# Fitting a minibinder to a MarR regulator

How do you cover a greasy patch of protein when charged side chains stand all around it? Hydrophobic groups favor burial, while arginines and glutamates need water or a polar partner. That is the problem posed by this mostly helical site on a MarR family transcriptional regulator from Hyphomicrobiales.

Target sequence: MAQASVDRFGFLLSDVARLYRAAFEREIAKSGLGVTPGEARALVRIAAINGMRQSEIAVALGIEPMTLSRYVDGLEKAGLVERQADPRDGRAKCVSTTEKAEDVLAAILAHADDLVTRLQANLAESDRQALNRALKTMRDNLARL

The binder has 63 residues and meets the target with two helices and a short tail loop.

Starting sequence: MKTEADIIKEREDKIYEARIKKAEKLLEKLEKGEITPEELKELIELMKKIKYLEIAREFSPNN

A model of the two together, with the target as the first chain:
Amino acid sequence: MAQASVDRFGFLLSDVARLYRAAFEREIAKSGLGVTPGEARALVRIAAINGMRQSEIAVALGIEPMTLSRYVDGLEKAGLVERQADPRDGRAKCVSTTEKAEDVLAAILAHADDLVTRLQANLAESDRQALNRALKTMRDNLARL
Amino acid sequence: MKTEADIIKEREDKIYEARIKKAEKLLEKLEKGEITPEELKELIELMKKIKYLEIAREFSPNN
């Protein structure tokens, strides 16, 4: 076999994911949007489901509650989010985006779309579609384990 | 043996799938020329919310 090689699937999956996230962080850091990469991730998560409890957002991001609190403080100071007491439990805070966040979120989405386009450069359309199908299949297989 | 993170991710997956199904229905109406202005505004907002969930998952440090 002319091209026999060691199966590198696990390494490539991990390395591509790491490089992808690192590239996103660099794009946000140099974007001039006035948010850190951590704040941008928090902002997008909050926008995805407005009114989540702050504790749940921290769990979803996989970060410490104090780290999230600092991100939300920065976002609130910038006018991008609002905290509100949970009416069922006054000790809990829920977080929602403001109208001011719309332009920042649109810019984040544009950076993410551009990054995906560059990541997939030099792939034929058929290869992009096959990759998508394969990833969905592998995700489904893992979910059944 | 579900963790709190597992419960939250499952809830988000249900929300994501519900948004996709609703968006597909509204896109079908748009393609047929049957969409109302109110439904078009709903579709636009829904597509943004779908994308926010995708990006939130894609760029989480603990994906």

Every structure and verdict here is a prediction drawn from a modelled interface, with nothing measured. Each step mutates the running best binder, and its mutations carry forward only if the interface improves.

## Step 1: p.Lys49Leu and p.Arg57Val

Two positive residues on binder helix 2 become hydrophobic. Lys49 hydrogen-bonds to the backbone of target Ala47, while Arg57 sits near the like charge of target Arg45.

The modelled interface deteriorates. Leu49 only grazes target Ala47 and Ala48, and Val57 finds no steady partner. Losing the hydrogen bond may outweigh any relief from repulsion, though either mutation could be responsible.

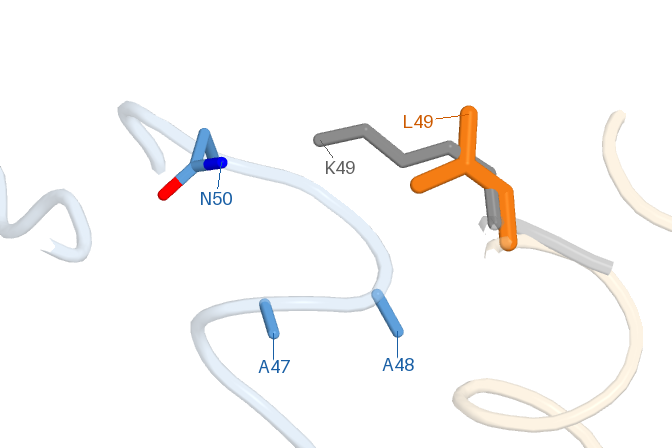
Binder p.Lys49Leu, with the old side chain gray, the new one orange, and target Ala47, Ala48 and Asn50 blue. Here and below, any dashes link polar atoms that lie close in one sampled model; some don't hold up in repeat predictions, and the text doesn't count them.

## Step 2: p.Leu53Ala and p.Ser60Lys

Leu53, on binder helix 2, rests against target Ala48. In the tail, Ser60 hydrogen-bonds through its backbone to target Arg21.

With both replaced, the modelled interface deteriorates. Ala53 hardly reaches the target, and Lys60 brings a positive charge close to target Arg21. Lost packing and repulsion are both plausible causes.

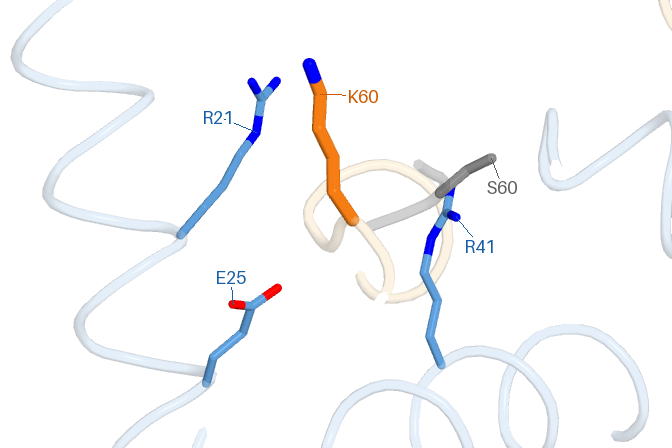
Binder p.Ser60Lys with target Arg21, Glu25 and Arg41, the old binder overlaid on the new pose.

## Step 3: p.Ile8Leu and p.Lys49Arg

Ile8, on binder helix 1, lies against target Glu56 and Val59, while Lys49 bonds to the backbone of target Ala47.

The modelled interface holds level. Leu8 and Arg49 reproduce those contacts, probably because each preserves the original chemistry.

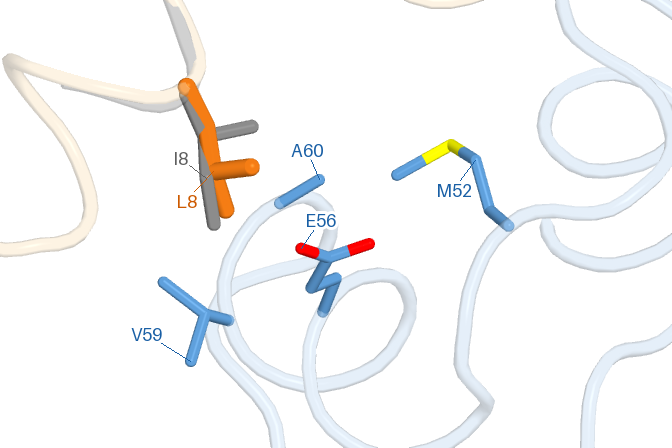
Binder p.Ile8Leu beside target Met52, Glu56, Val59 and Ala60.

## Step 4: p.Phe59Arg and p.Asn63Pro

Phe59 ends binder helix 2, nestled against target Tyr20, Arg21 and Phe24. The binder's terminal Asn63 has no stable contact.

The modelled interface deteriorates sharply. No reliable pose emerges, so there are no new contacts to read. A reasonable suspicion is that arginine fits poorly between aromatic rings and another arginine, but the proline's effect cannot be separated.

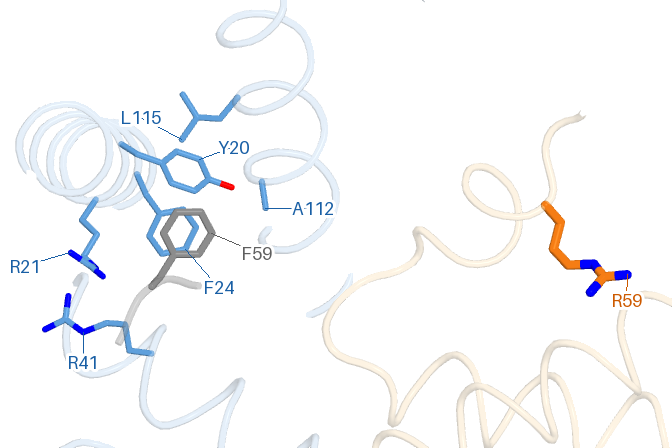
Binder p.Phe59Arg overlaid on the earlier pose, near target Tyr20, Arg21, Phe24 and Arg41.

## Step 5: p.Glu4Ala

Glu4, early in binder helix 1, leans on target Val59.

Trimming it leaves the modelled interface about the same. Ala4 scarcely reaches that valine, suggesting the contact contributes little.

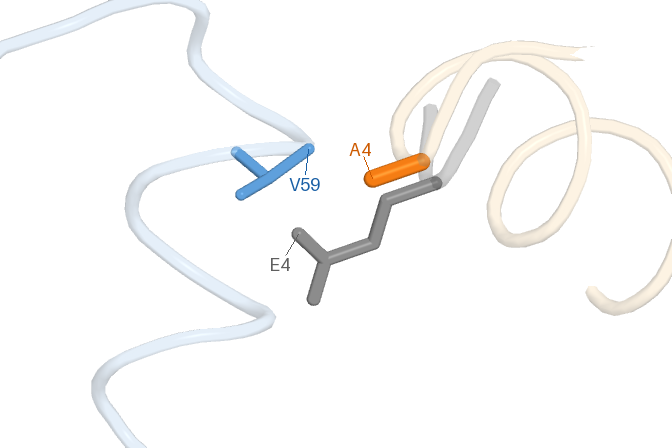
Binder p.Glu4Ala beside target Val59.

## Step 6: p.Phe59Ile

A branched aliphatic side chain replaces the binder ring that touches target Tyr20, Arg21 and Phe24.

The modelled interface improves, making this the running best. Ile59 keeps target Phe24, packs against target Arg41 and Val44, and hydrogen-bonds through its backbone to that arginine. The smaller shape seems to fit better while remaining hydrophobic.

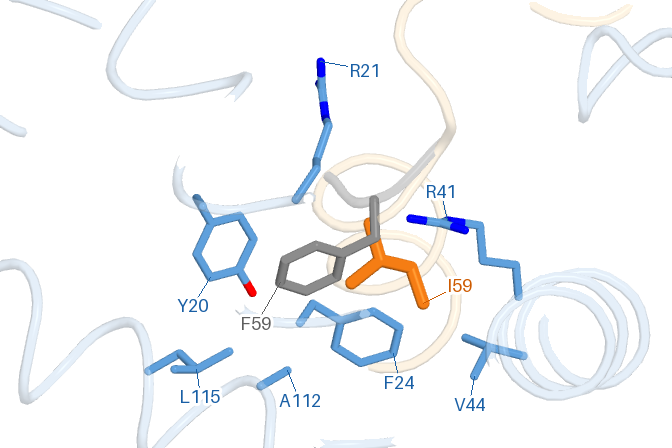
Binder p.Phe59Ile among target Tyr20, Arg21, Phe24, Arg41 and Val44.

## Step 7: p.Ile8Leu

Binder Ile8, still against target Glu56 and Val59, now changes alone.

There is no appreciable shift in the modelled interface. Leucine touches the same pair, so the position of the branch appears unimportant here.

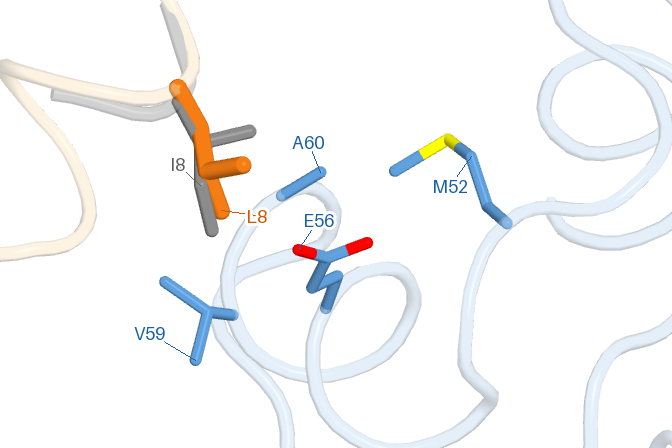
Binder p.Ile8Leu with target Met52, Glu56, Val59 and Ala60.

## Step 8: p.Glu4Asp and p.Asn62Lys

At opposite ends of the binder, Glu4 touches target Val59 and Asn62 hydrogen-bonds to target Arg21.

The modelled interface stays much as it was. Asp4 only brushes the valine and Lys62 has no lasting partner, so both original contacts look dispensable.

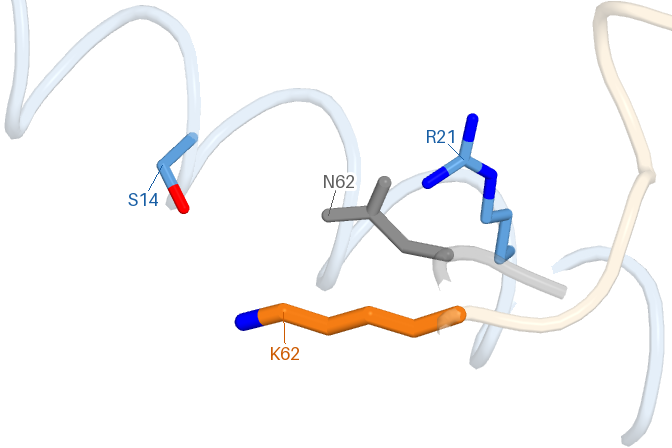
Binder p.Asn62Lys with target Ser14 and Arg21.

## Step 9: p.Arg57Glu

This mutation reverses the charge of binder Arg57, which sits close to target Arg45.

The modelled interface is essentially unchanged, although Glu57 forms a salt bridge with that arginine. The attraction may only just repay the cost of drawing both charges away from water.

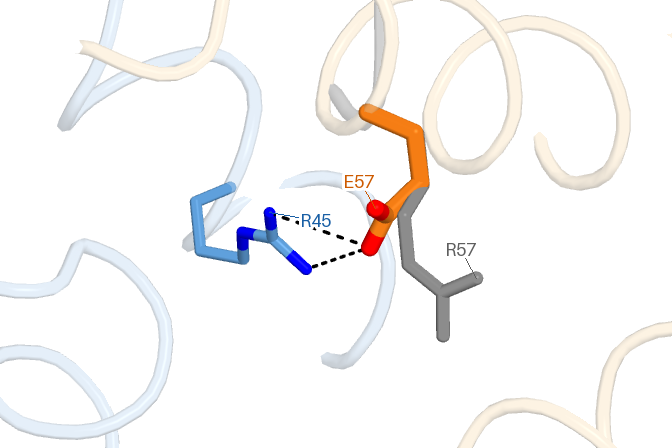
Binder p.Arg57Glu beside target Arg45.

## Step 10: p.Ala5Leu and p.Ile8Lys

On binder helix 1, Ala5 skims target Val59, while Ile8 covers both that valine and target Glu56.

Here the modelled interface deteriorates. Leu5 reaches target Ala60. Lys8 makes a salt bridge to target Glu56 but leaves the valine, and binder Arg11 loses its own bridge to the glutamate. The binder may be sacrificing hydrophobic packing merely to exchange one ion pair for another.

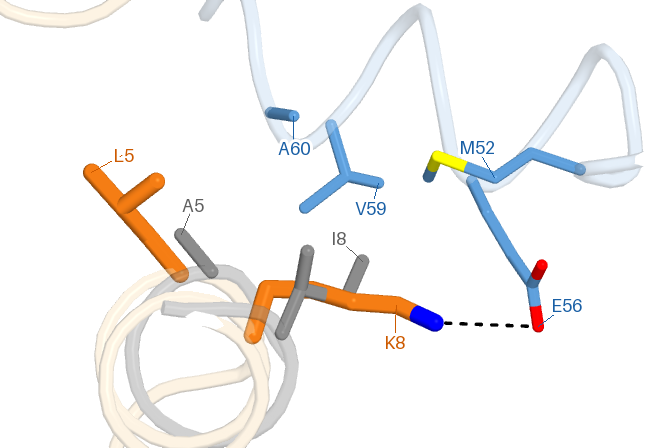
Binder p.Ile8Lys and p.Ala5Leu near target Glu56, Val59 and Ala60.

## Step 11: p.Lys51Asn and p.Ser60Glu

Lys51, on binder helix 2, lies along target Leu109 and pairs with target Asp113. Binder Ser60 has its backbone bond to target Arg21.

The modelled interface holds steady. Asn51 loses the salt bridge and most of the packing, while Glu60 keeps the backbone bond and adds a bridge to target Arg45. Loss and gain may cancel, or both may be small.

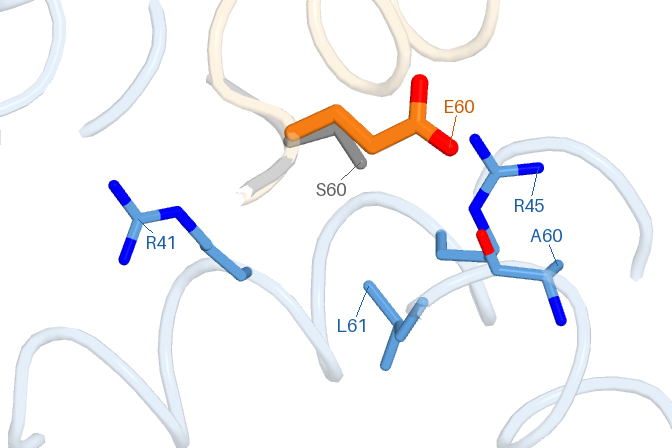
Binder p.Ser60Glu with target Arg41, Arg45, Ala60 and Leu61.

## Step 12: p.Glu4Gln and p.Arg11Glu

On binder helix 1, Glu4 contacts target Val59 and Arg11 forms a salt bridge with target Glu56.

Overall, the modelled interface is no better or worse. Gln4 retains the packing, but Glu11 has no steady contact, suggesting that the bridge is not essential.

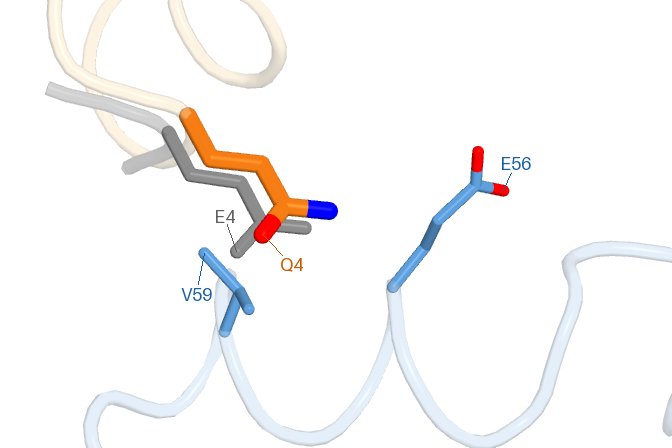
Binder p.Glu4Gln near target Glu56 and Val59.

## Step 13: p.Arg19Met

Arg19 reaches from binder helix 1 to hydrogen-bond with the backbone of target Ala48.

With methionine there, the modelled interface deteriorates. Met19 makes no persistent contact. Its side chain cannot donate a hydrogen bond to a backbone carbonyl, which likely explains the loss.

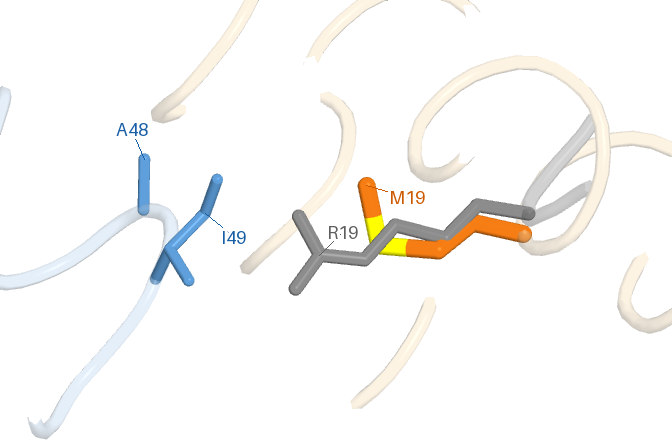
Binder p.Arg19Met beside target Ala48 and Ile49.

## Step 14: p.Arg57Phe and p.Asn63Ser

Binder Arg57 remains near target Arg45, and the tail's Asn63 lightly touches target Gly62.

The modelled interface deteriorates. Neither replacement holds a contact, and binder Ile59 loses target Val44. That indirect change might matter, but the contacts offer no firm explanation.

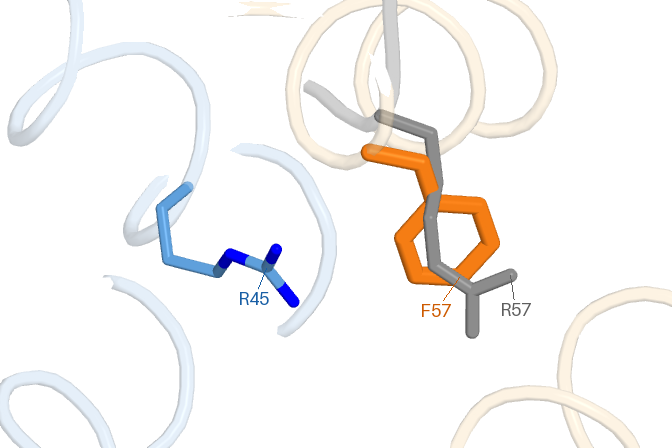
Binder p.Arg57Phe beside target Arg45.

## Step 15: p.Glu24Asp and p.Ile55Leu

Glu24, on binder helix 1, has no regular target partner. Ile55, on helix 2, sits against target Val44, Leu109 and Ala112.

The modelled interface improves, and both mutations join the running best. Asp24 remains unengaged, Leu55 touches the same residues, and binder Lys51 loses its bridge to target Asp113. Leucine may fit this hydrophobic patch more comfortably, but the contacts do not explain the gain, and neither mutation is tested alone.

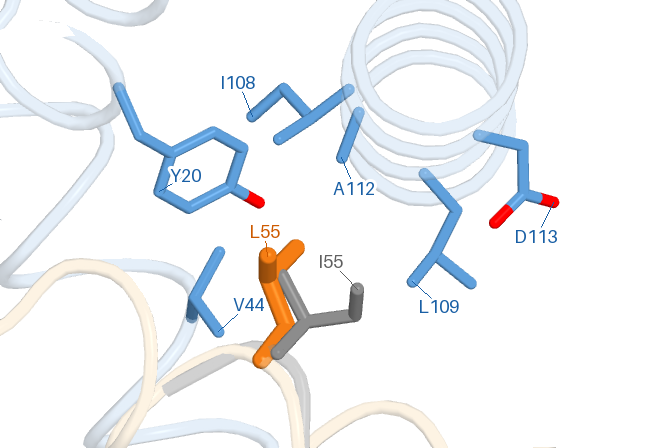
Binder p.Ile55Leu among target Val44, Ile108, Leu109 and Ala112.

## Step 16: p.Arg11Asn and p.Ser60Phe

Binder Arg11 pairs with target Glu56, and the backbone of binder Ser60 bonds to target Arg21.

After these swaps, the modelled interface deteriorates. Asn11 disengages, Phe60 settles against target Arg41 and Leu61 without the backbone bond, and binder Ile59 leaves target Val44. Since losing Arg11 is tolerated in step 12, the bulky ring is the likelier cause.

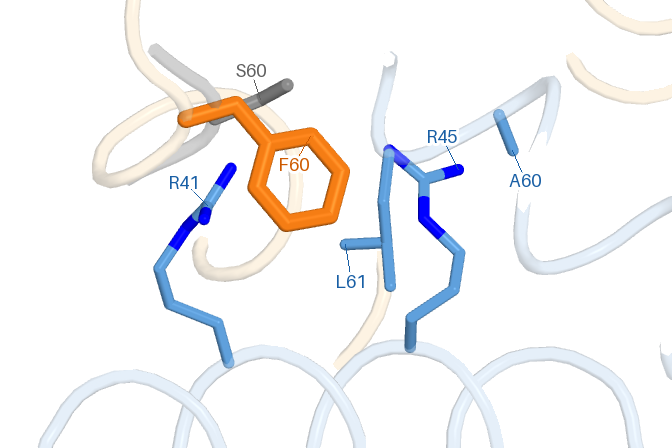
Binder p.Ser60Phe with target Arg41, Arg45, Ala60 and Leu61.

## Step 17: p.Ile59Phe

Binder Ile59, touching target Phe24, Arg41 and Val44, reverts to the original ring.

The modelled interface deteriorates. Phe59 keeps the first two partners but misses the valine, and binder Ser60 loses its bond to target Arg21. Together with step 6, this suggests isoleucine seats the helix end better.

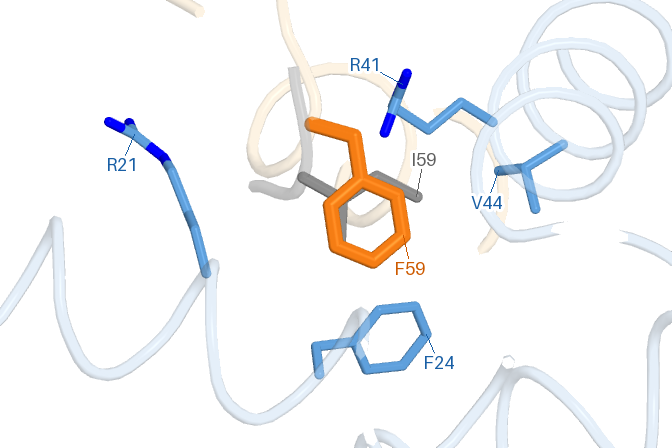
Binder p.Ile59Phe among target Arg21, Phe24, Arg41 and Val44.

## Step 18: p.Ala56Phe and p.Ser60Asn

Ala56, on binder helix 2, meets target Arg45 through packing and a backbone hydrogen bond. Binder Ser60 bonds to target Arg21.

The modelled interface improves, and the running best takes both mutations. Phe56 spans target Arg45, Ala60 and Leu61. Asn60 rests on that leucine and hydrogen-bonds to its backbone, which binder Asn62 also engages. The backbone of binder Arg57 picks up target Arg21. This broader coverage plausibly outweighs binder Ile59 losing target Val44, though the credit belongs to the pair.

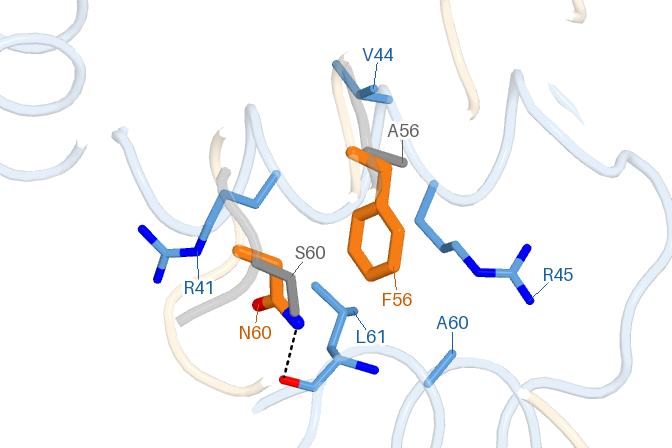
Binder p.Ala56Phe and p.Ser60Asn near target Arg41, Arg45, Ala60 and Leu61.

## Step 19: p.Arg11Glu and p.Phe56Leu

Binder Arg11 bridges to target Glu56, while binder Phe56 covers target Arg45, Ala60 and Leu61.

The modelled interface deteriorates. Glu11 has no steady partner, and Leu56 touches target Val44 and Arg45, giving up the alanine and leucine. Binder Arg57 also loses its bond to target Arg21. Because p.Arg11Glu is tolerated in step 12, losing the ring's reach is the more likely cause.

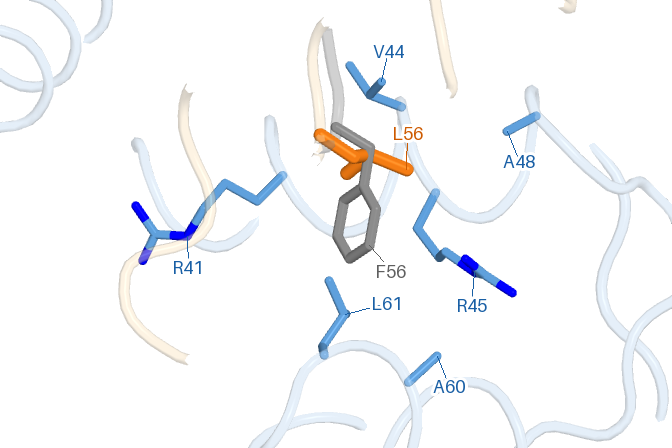
Binder p.Phe56Leu with target Val44, Arg45, Ala60 and Leu61.

## What this target wants

The best design comes from step 18 and carries p.Glu24Asp, p.Ile55Leu, p.Ala56Phe, p.Phe59Ile and p.Ser60Asn. Its modelled interface is confidently predicted and improves greatly on the start.

Final sequence: MKTEADIIKEREDKIYEARIKKADKLLEKLEKGEITPEELKELIELMKKIKYLELFREINPNN

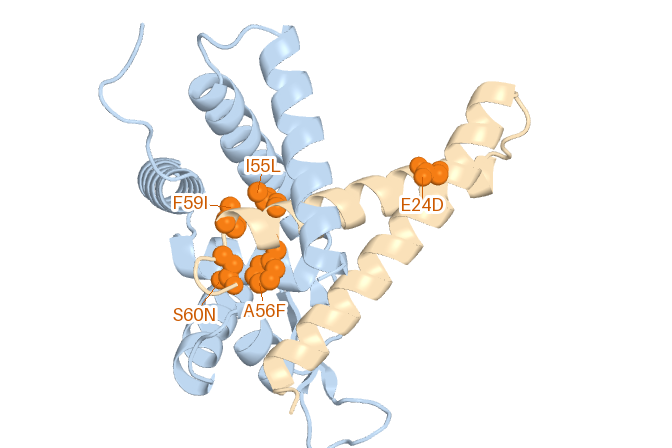
The final complex, with the target pale blue, the binder pale orange and side chains that differ from the start as orange spheres.

The predictions favor a carefully shaped hydrophobic face on binder helix 2. The firmest evidence is for isoleucine over phenylalanine at position 59, against target Phe24 and Arg41. Leucine at 55 covers target Val44 and Leu109, and phenylalanine at 56 reaches target Ala60 and Leu61, though each arrives with a second mutation. Binder Tyr52 and Leu53 extend this face over target Ala48, while on helix 1 either isoleucine or leucine serves at position 8.

Among polar contacts, the predictions favor hydrogen-bond donors facing the target's backbone: binder Arg19 to target Ala48 and, less certainly, binder Asn60 to target Leu61. The salt bridges gained or lost appear to matter less.

They argue against removing the donor at binder position 19 and, on the evidence of paired mutations, against positive charge at 8, 59 or 60, a bulky ring at 60, hydrophobic replacements at 57, and smaller side chains at 53 or 56.